Side-chain changes in an antibody Fv modelled against SdhE

The target was the FAD assembly factor SdhE: MNDDSSAAAAQRKRLYWHSRRGMWELDLLLIPFLEARYDDLEASDQAAFRALLEEEDQDLFAWMMRREWPEDPERRRIVQMIVEHAESTDNDSRRAL

The starting antibody Fv was: VH: QVQLQQSGPRLVRPSQTLSLTCAISGDSVSNSEVYWSWIRQSPSRGLEWLGRTYYSGRWYNEYAVSVKSRITVNPDTSRNQFTLQLNSVTPEDTALYYCARRPFRFDPRSSDYWGQGTLVTVSS VL: QSALTQPASVSGSPGQSITISCTGTSSKGVSLDIVTWYQQHPDKAPKVLLYYADERPSGVSSRFSGSKSGNTASLTISGLQAEDQADYHCSSMTLSFRWVFGGGTKLTVL

Co-folded model of the target and the binder:
């Protein structure tokens, strides 16, 4: 339905603004993941992504830099998916070496 | 206001170690929201990021692949400075070297800061 | 080869507008959302003109504007002035957080 599509579009704009944290490393991982993967995630993973955006930037930074991992299993799972998405893109760039 | 002042030799012989220092005023090298980086510039390569040091719970270093086997970037908290050491230099390491402060976040009033540059020649 | 490609030189006359491009050589390894543009006058360090592709720091003239489309970020300078003659660099970060620069563009104001 058109109303359902409009609600999804509005939610997507809110997610984009929340994903842009103003820290370059976070924006570099969160925004491309949202654009490329979010719509195809299962509902529980989508909810985990939305919950992840409520975390403090210092925690997100430590996780995205792969220095720490969340204690919560659902948070850990979504962080791993975000990092793996970035690493698969970076591995393609490294093949030229 | 933040200022970066570079010092170090301008002539280095091949196979020796290039060492440069970047003294910081208006900020602390231990600032946990900024990177302390070295960048060089040459006609053939343009601007080339070499590496960085930064503090985030502990000290971290990251280096460009092209120099990773030869480079060390170290903080010096007691003198509020950071250094570049590049081992086994060749004439291809001749360049204008800059230190730079890059915040983790930009906003309208926050920008990176660069040192004045040091031209280093590697020659016999 | 640089991950970001710029034209080696561009030129324009006072009052004209010019555009300098910055193209990712691999969109898989470089984000154009976080492109930073630098202006560098002779014997001076680079200075930030734009960040996040199109945002201006305080004190930077609105004559400098940015955009991105597809795999290309662009810096546009309107109302060219003699003091705009300089080198212009784009930069970004790889997905492994390595800082990268384009090859630079020399702008000549004729």
């Amino acid at each position: 339905m058109n109303d359902d599509s409009s609600a999804a579009a509005a939610q997507r704009k809110r997610l984009y603004w929340h994903s842009r944290r103003g820290m370059w490393e976070l924006d570099l991982l969160l925004i491309p993941f949202l654009e490329a993967r979010y719509d195809d995630l299962e509902a529980s993973d989508q909810a985990a992504f939305r919950a992840l955006l409520e975390e403090e930037d210092q925690d997100l930074f430590a996780w995205m830099m792969r220095r720490e991992w969340p204690e919560d299993p659902e948070r850990r799972r979504i962080v791993q998916m975000i990092v793996e998405h970035a690493e698969s893109t970076d591995n393609d760039s490294r093949r030229a070496l | 206001q933040v200022q970066l002042q570079q010092s170090g030799p301008r002539l280095v012989r091949p196979s020796q170690t290039l060492s440069l220092t970047c003294a910081i005023s208006g900020d602390s090298v231990s600032n946990s929201e900024v990177y302390w980086s070295w960048i060089r510039q040459s006609p053939s390569r343009g601007l080339e990021w070499l590496g960085r040091t930064y503090y985030s719970g502990r000290w971290y270093n990251e280096y460009a692949v092209s120099v990773k086997s030869r480079i060390t970037v170290n903080p010096d908290t007691s003198r509020n400075q950071f250094t570049l050491q590049l081992n086994s230099v060749t004439p291809e390491d001749t360049a204008l070297y800059y230190c730079a402060r890059r915040p983790f976040r930009f906003d309208p009033r926050s920008s990176d800061y660069w040192g004045q540059g040091t031209l280093v020649t590697v020659s016999s | 080869q640089s991950a970001l490609t710029q034209p080696a030189s561009v030129s324009g006359s006072p009052g004209q507008s010019i555009t300098i491009s910055c193209t990712g050589t691999s969109s898989k390894g470089v984000s154009l959302d976080i492109v930073t543009w630098y202006q560098q006058h002779p014997d001076k360090a680079p200075k930030v003109l734009l960040y996040y592709a199109d945002e201006r720091p305080s004190g930077v003239s609105s004559r400098f504007s940015g955009s991105k489309s597809g795999n290309t970020a662009s810096l546009t300078i309107s109302g060219l002035q003699a003091e705009d003659q300089a080198d212009y660099h784009c930069s970004s970060m790889t997905l492994s957080f390595r800082w990268v620069f384009g090859g630079g563009t020399k702008l000549t104001v004729l």

In the starting model, the antibody covered a target loop, Arg21 to Met23, and the helical surface beside it. This site mixed hydrophobic side chains (Met23, Trp24, Leu28, Leu29, Phe61, Met65) with charged ones (Arg20, Glu25, Asp27, Asp57, Arg67). Nothing was tested at the bench, so all structures and effects on binding were computed predictions.

Antibody residues carry the label VH or VL and are numbered sequentially along each chain; unlabelled residues belong to SdhE. Each mutant was made from the best design so far, called the template, and compared with it.

Mutant 1. Predicted binding after VH Y60G + VL F97L was about the same. Glycine gave up most of the packing of VH Tyr60 against Arg67, while VL Leu97 kept Glu25, Leu29 and Met65 but no longer reached Leu28. New contacts elsewhere, including VH Ser56 against Phe61, may have compensated. Neither change was kept.

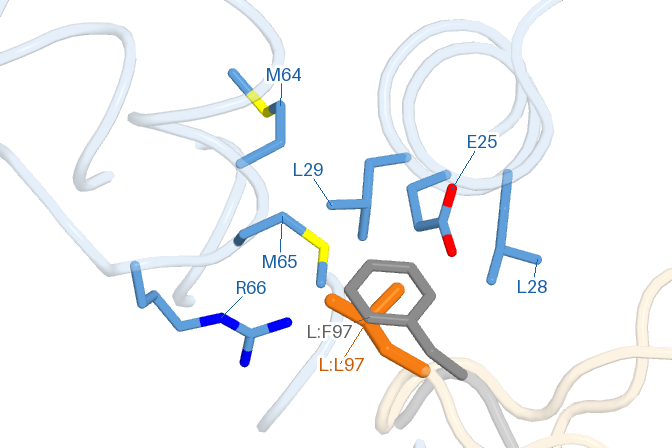
VL F97L is shown near Glu25, Leu28, Leu29 and Met65, with the old side chain gray, the new one orange and target residues blue. Each close-up shows one of several predicted models, with close polar atoms joined by dashes; the text goes by what most predictions agree on, which may be fewer bonds.

Mutant 2. In the VH F104W + VL K28L variant, modelled recognition of the target was intact but no better, and the template stood. Tryptophan did what VH Phe104 had done, resting on Met23 and Phe61 with a main-chain hydrogen bond to Trp24. VL Leu28 could not make the lysine's salt bridge with Asp92, which hinted that this bridge was dispensable.

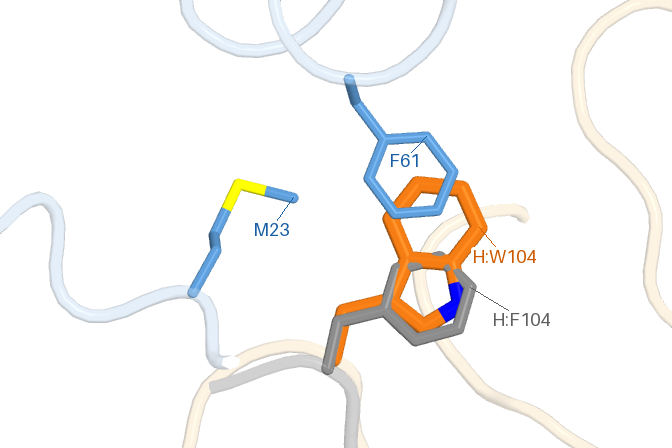
VH F104W is shown with Met23 and Phe61.

Mutant 3. VL S26W was predicted to make little difference to binding. The serine, in CDR-L1, had no lasting contact with the target, whereas tryptophan reached Ser93. A large ring probably gained little from lying against a small polar loop residue, and the change was dropped.

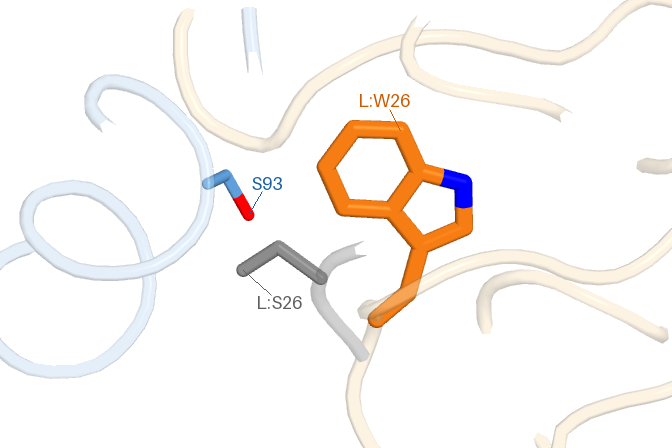
VL S26W is shown with Ser93, the old binder laid onto the new pose.

Mutant 4. Swapped into the template, VH R102M + VL S31Y boosted predicted binding. VL Ser31 had only grazed Leu28, but tyrosine lay against Leu28, Ile31 and Pro32, a nonpolar patch suited to a ring. VH Met102 lost the arginine's packing on Trp24 and its salt bridge to Glu25, which paired with VH Arg52 instead. The tyrosine seemed the likelier source of the gain, although this mutant could not separate the two changes. Both entered the template.

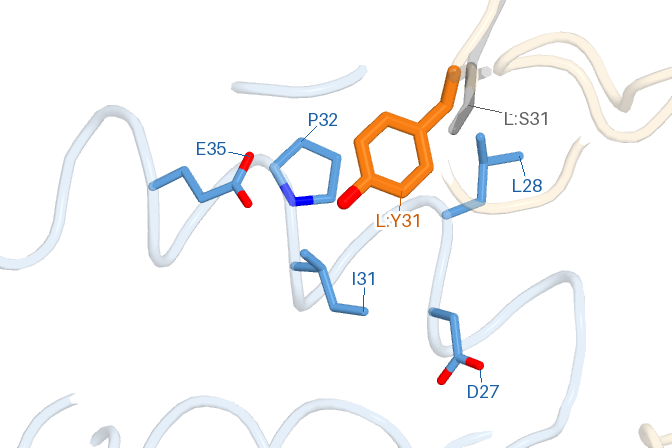
VL S31Y is shown with Asp27, Leu28, Ile31, Pro32 and Glu35.

Mutant 5. Computed binding after VL K28F was essentially unchanged. In this template the lysine had no steady partner, and phenylalanine merely brushed Asn91 and Asp92. VL Thr94 and VL Arg98 picked up polar contacts with Asp92 without evident benefit, so the lysine stayed.

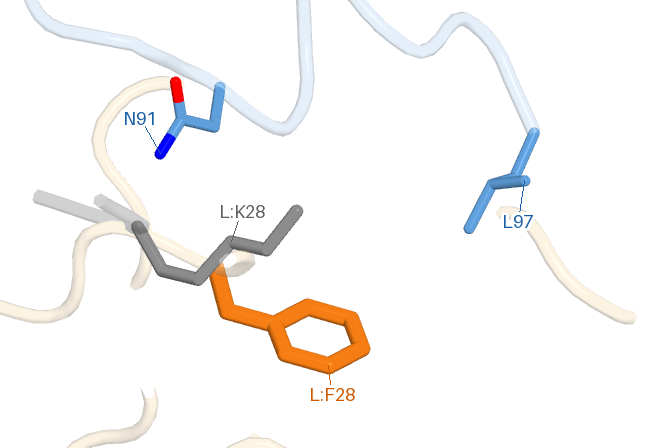
VL K28F is shown with Asn91 and Leu97 of the target.

Mutant 6. In the VH Y60R variant, predicted recognition of the target was far poorer. The tyrosine, in CDR-H2, had leaned on Arg67. Putting a second positive charge there may have caused repulsion, but the mutant could not be placed reliably, so its contacts offered no check on that idea. The change was rejected.

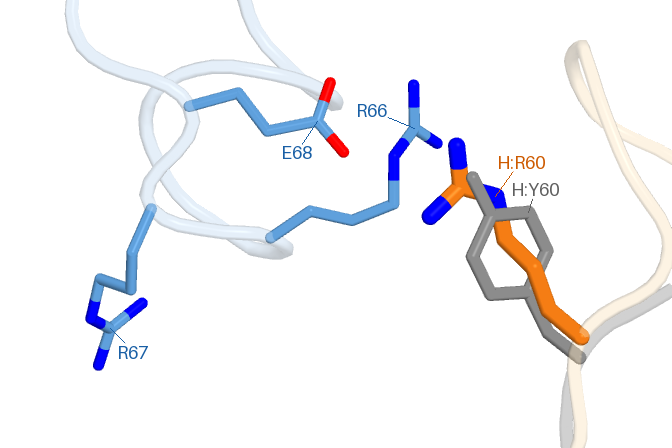
VH Y60R is shown with Arg66, Arg67 and Glu68.

Mutant 7. VH S56F + VL L95Y was predicted to improve binding. VH Ser56 had lacked a stable contact, whereas phenylalanine settled against Met23, Asp57, Gln58 and Phe61. VL Leu95 had touched Leu28, Thr89 and Asp90, but tyrosine only skimmed Asp90. The antibody shifted, and VH Tyr60 came against Phe61. Covering the nonpolar surface of Met23 and Phe61 plausibly explained the gain, though neither change was made alone. Both were carried forward.

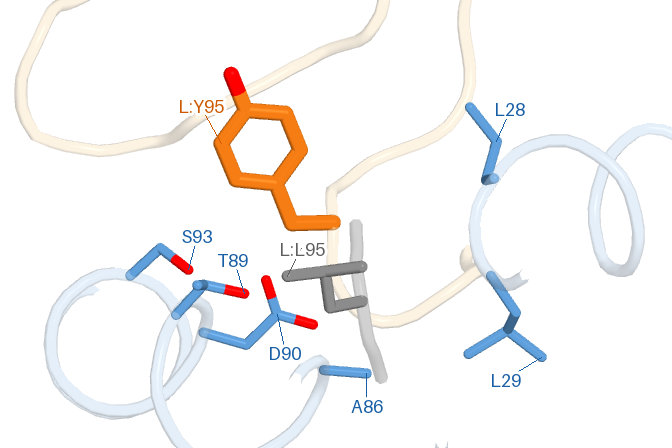
VL L95Y is shown with Leu28, Leu29, Thr89, Asp90 and Ser93.

Mutant 8. Placed in the template, VH F104H did not appreciably alter modelled binding. Histidine lay on Met23 as phenylalanine had, and neighbouring VH Arg105 gained a salt bridge with Asp57. Together with the earlier tryptophan, this suggested that the CDR-H3 position accepted rings of differing size and polarity. The template kept phenylalanine.

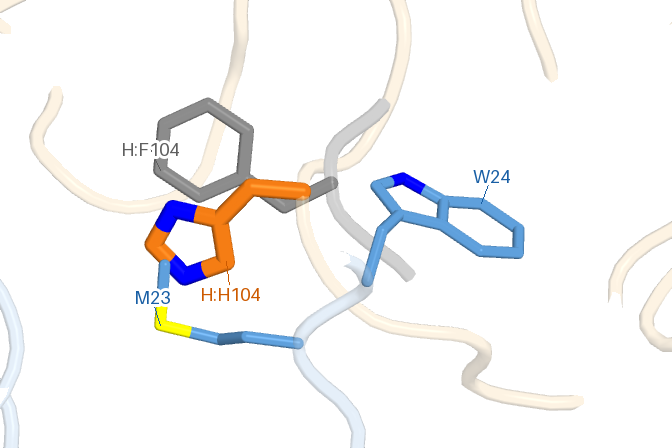
VH F104H is shown with Met23 and Trp24.

Mutant 9. Predicted binding after VH F56M was weaker. Methionine still reached Met23, Asp57, Gln58 and Phe61, and VL even gained contacts with Arg20 and Asp27, so the contacts alone did not explain the loss. A flat, rigid ring may have fitted this surface better than a flexible chain. The change was discarded.

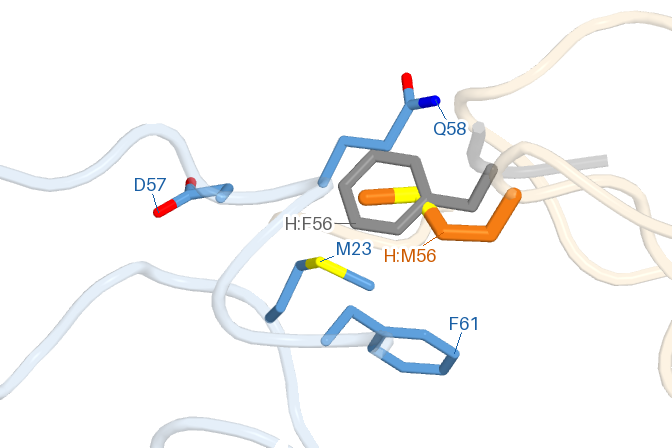
VH F56M is shown with Met23, Asp57, Gln58 and Phe61.

Mutant 10. In the VH F56L variant, computed recognition was poorer. Leucine held on to Met23, Gln58 and Phe61 but lost Asp57, and the antibody moved. Since both nonaromatic replacements fell short, hydrophobicity alone seemed insufficient here, and VH Phe56 remained.

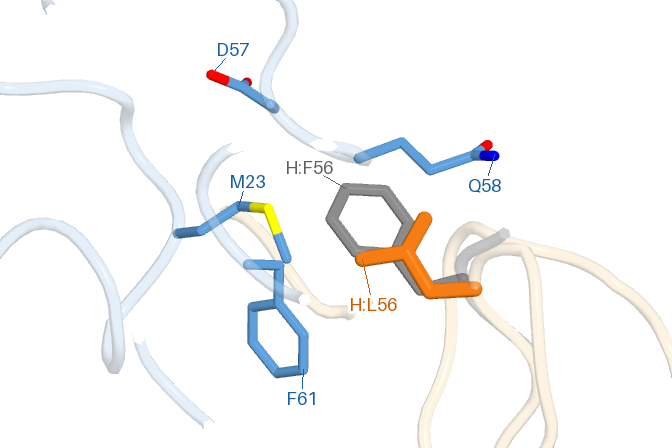
VH F56L is shown with Met23, Asp57, Gln58 and Phe61.

Mutant 11. VH R105S + VL Y52L was predicted to impair binding. The arginine had lain against Gly22 and the tyrosine against Trp24; their smaller replacements scarcely reached those residues, and the pose changed. Thinner coverage of this stretch was a likely cause, but the cost could not be assigned to either change. Neither was retained.

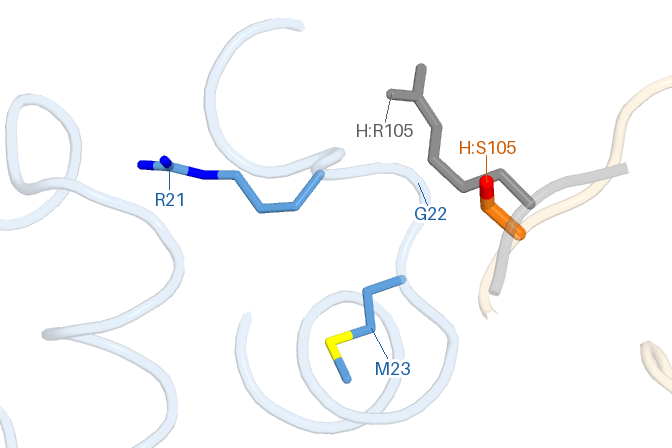
VH R105S is shown with Arg21, Gly22 and Met23.

Mutant 12. Introduced into the template, VH Y60I severely impaired modelled binding. The tyrosine by now spanned Phe61, Met65 and Arg67, whereas isoleucine reached only Arg67. The antibody shifted, and VL Phe97 lost Leu28. A shorter, branched side chain apparently could not stand in for the broad ring, so the template was left alone.

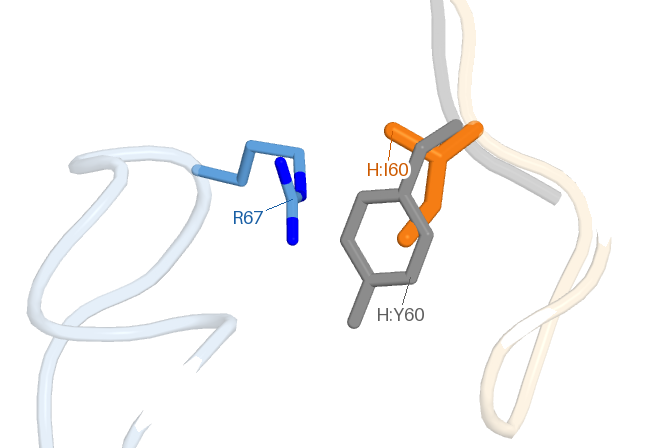
VH Y60I is shown with Arg67, the old binder laid onto the new pose.

Mutant 13. Predicted binding after VH M102R was stronger. This change restored the starting residue, yet neither methionine nor arginine held a steady target contact here, so direct contacts did not explain the result. The effect may have been indirect, since VL Tyr31 gained a hydrogen bond to Arg94 and VL Phe97 reached the target's Leu97. The result also pointed to VL S31Y as the useful half of mutant 4. The arginine joined the template.

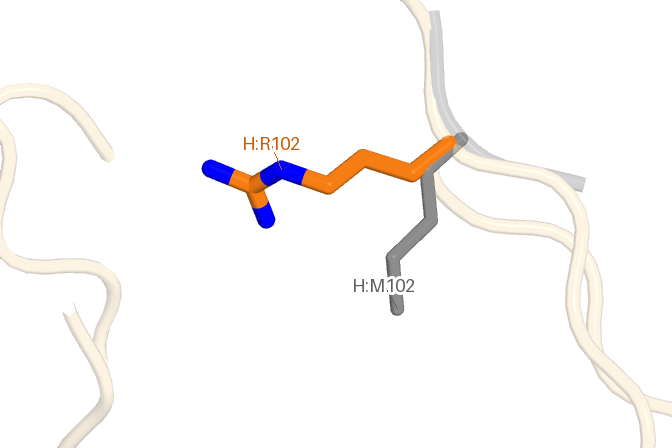
VH M102R is shown with no target residue close enough to be drawn.

Mutant 14. In the VH Y54L + VH Y60V variant, modelled recognition was far poorer. VH Leu54 preserved the tyrosine's contact with Phe61. VH Val60 kept Phe61 and Arg67 but lost Met65 and a hydrogen bond to the backbone of Ala62. The earlier isoleucine result made VH position 60 the main suspect, although a cost at VH position 54 could not be excluded. Both tyrosines stayed.

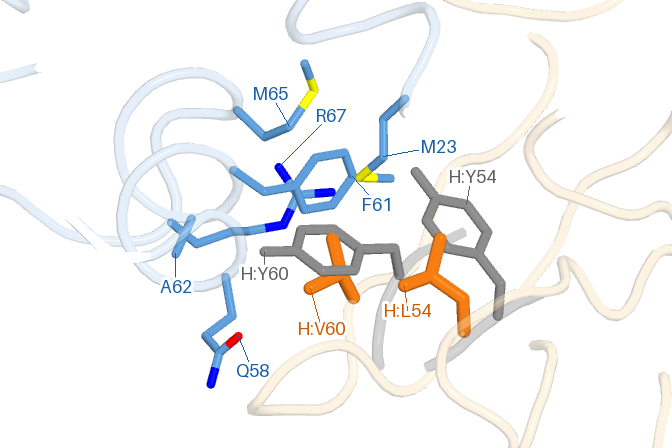
VH Y54L + VH Y60V is shown with Met23, Gln58, Phe61, Ala62, Met65 and Arg67.

Mutant 15. VH G57S was predicted to impair binding greatly. Glycine had hardly met Gln58, while serine pressed against it. The antibody moved, separating VH Tyr35 from Met23, VH Arg105 from Trp24 and VL Tyr31 from Arg94. CDR-H2 may have needed glycine's small size or its backbone freedom, and the template retained it.

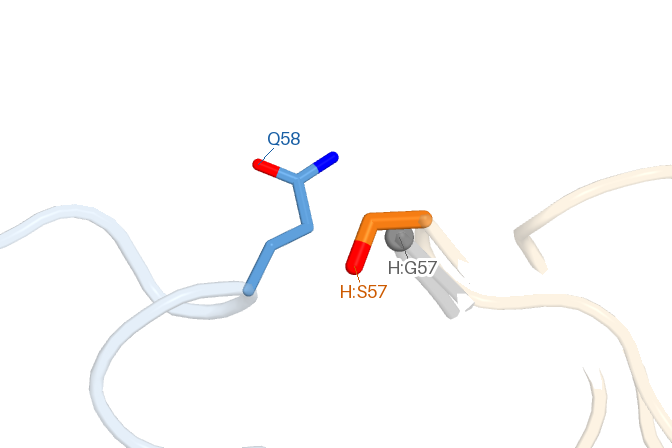
VH G57S is shown with Gln58.

Mutant 16. Swapped into the template, VL I34Y sharply weakened computed binding. Isoleucine had rested on Trp24; tyrosine kept that contact and added hydrogen bonds to Arg20 and Asp27. However, the pose shifted, VH Arg105 lost both Trp24 and its salt bridge with Asp27, and VH Tyr35 left Met23. The bulkier residue seemed to win its contacts at its neighbours' expense, and it was not adopted.

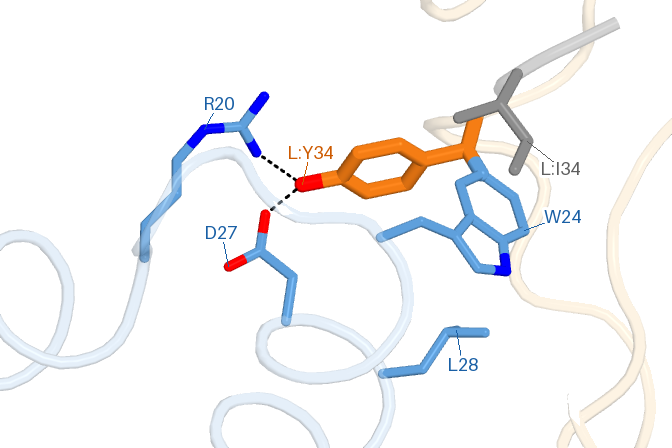
VL I34Y is shown with Arg20, Trp24, Asp27 and Leu28.

Mutant 17. Predicted binding after VH Y60F + VL Y95N was weaker. Phenylalanine still covered Phe61, Met65 and Arg67 and touched Ala62, but lacked the hydroxyl that had bonded to the Ala62 backbone. VL Asn95 gave up the tyrosine's packing against Arg94, and in the altered pose VL Tyr31 lost its hydrogen bond to that residue too. Either change could have been responsible, and neither was kept.

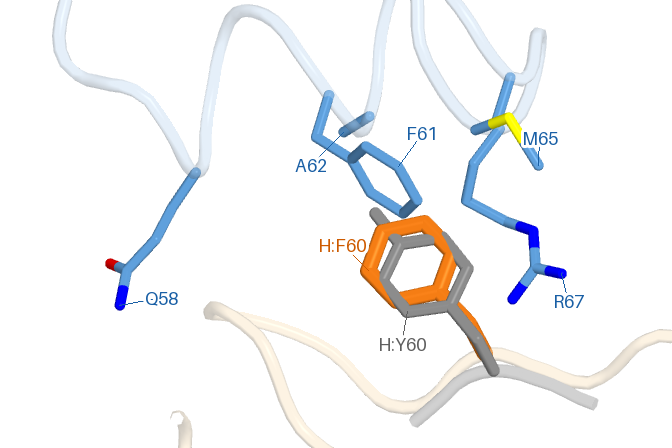
VH Y60F is shown with Gln58, Phe61, Ala62, Met65 and Arg67.

The best design overall was mutant 13, which differed from the start by VH S56F + VL S31Y + VL L95Y: VH: QVQLQQSGPRLVRPSQTLSLTCAISGDSVSNSEVYWSWIRQSPSRGLEWLGRTYYFGRWYNEYAVSVKSRITVNPDTSRNQFTLQLNSVTPEDTALYYCARRPFRFDPRSSDYWGQGTLVTVSS VL: QSALTQPASVSGSPGQSITISCTGTSSKGVYLDIVTWYQQHPDKAPKVLLYYADERPSGVSSRFSGSKSGNTASLTISGLQAEDQADYHCSSMTYSFRWVFGGGTKLTVL

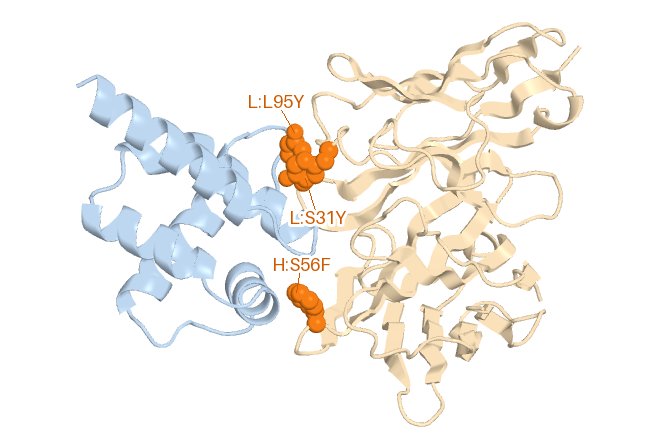
The whole final complex is shown with the target pale blue, the binder pale orange and side chains that differ from the start as orange spheres.

This design was predicted to bind far better than the start, and its interface was modelled with confidence. On the VH side, the predictions favored aromatic rings around the target's Phe61. VH Phe56 outperformed methionine and leucine, VH Tyr54 also touched Phe61, and VH Tyr60 combined broad packing with a hydrogen bond to the Ala62 backbone. On the VL side, the favored design covered Leu28 with VL Tyr31 and VL Phe97, and met Arg94 with VL Tyr31 and VL Tyr95.

Trp24 was held by VL Ile34, VL Tyr52 and VH Arg105, while the acidic Glu25 and Asp27 paired with VH Arg52 and VH Arg105, respectively. Arginine was preferred to methionine at VH position 102 despite having no steady contact. VH position 104 tolerated other rings, and large hydrophobic residues at VL positions 26 and 28 brought no clear gain.

The predictions argued against replacing VH Gly57 with serine, enlarging VL Ile34 to tyrosine, or shrinking VH Arg105 and VL Tyr52 together. They also disfavored designs with arginine or a branched aliphatic residue at VH position 60, although glycine was tolerated there in an early double mutant, before the tyrosine had reached Phe61. Overall, they favored rings on the target's nonpolar patches, provided the polar contacts around Glu25 and Asp27 still had room to form.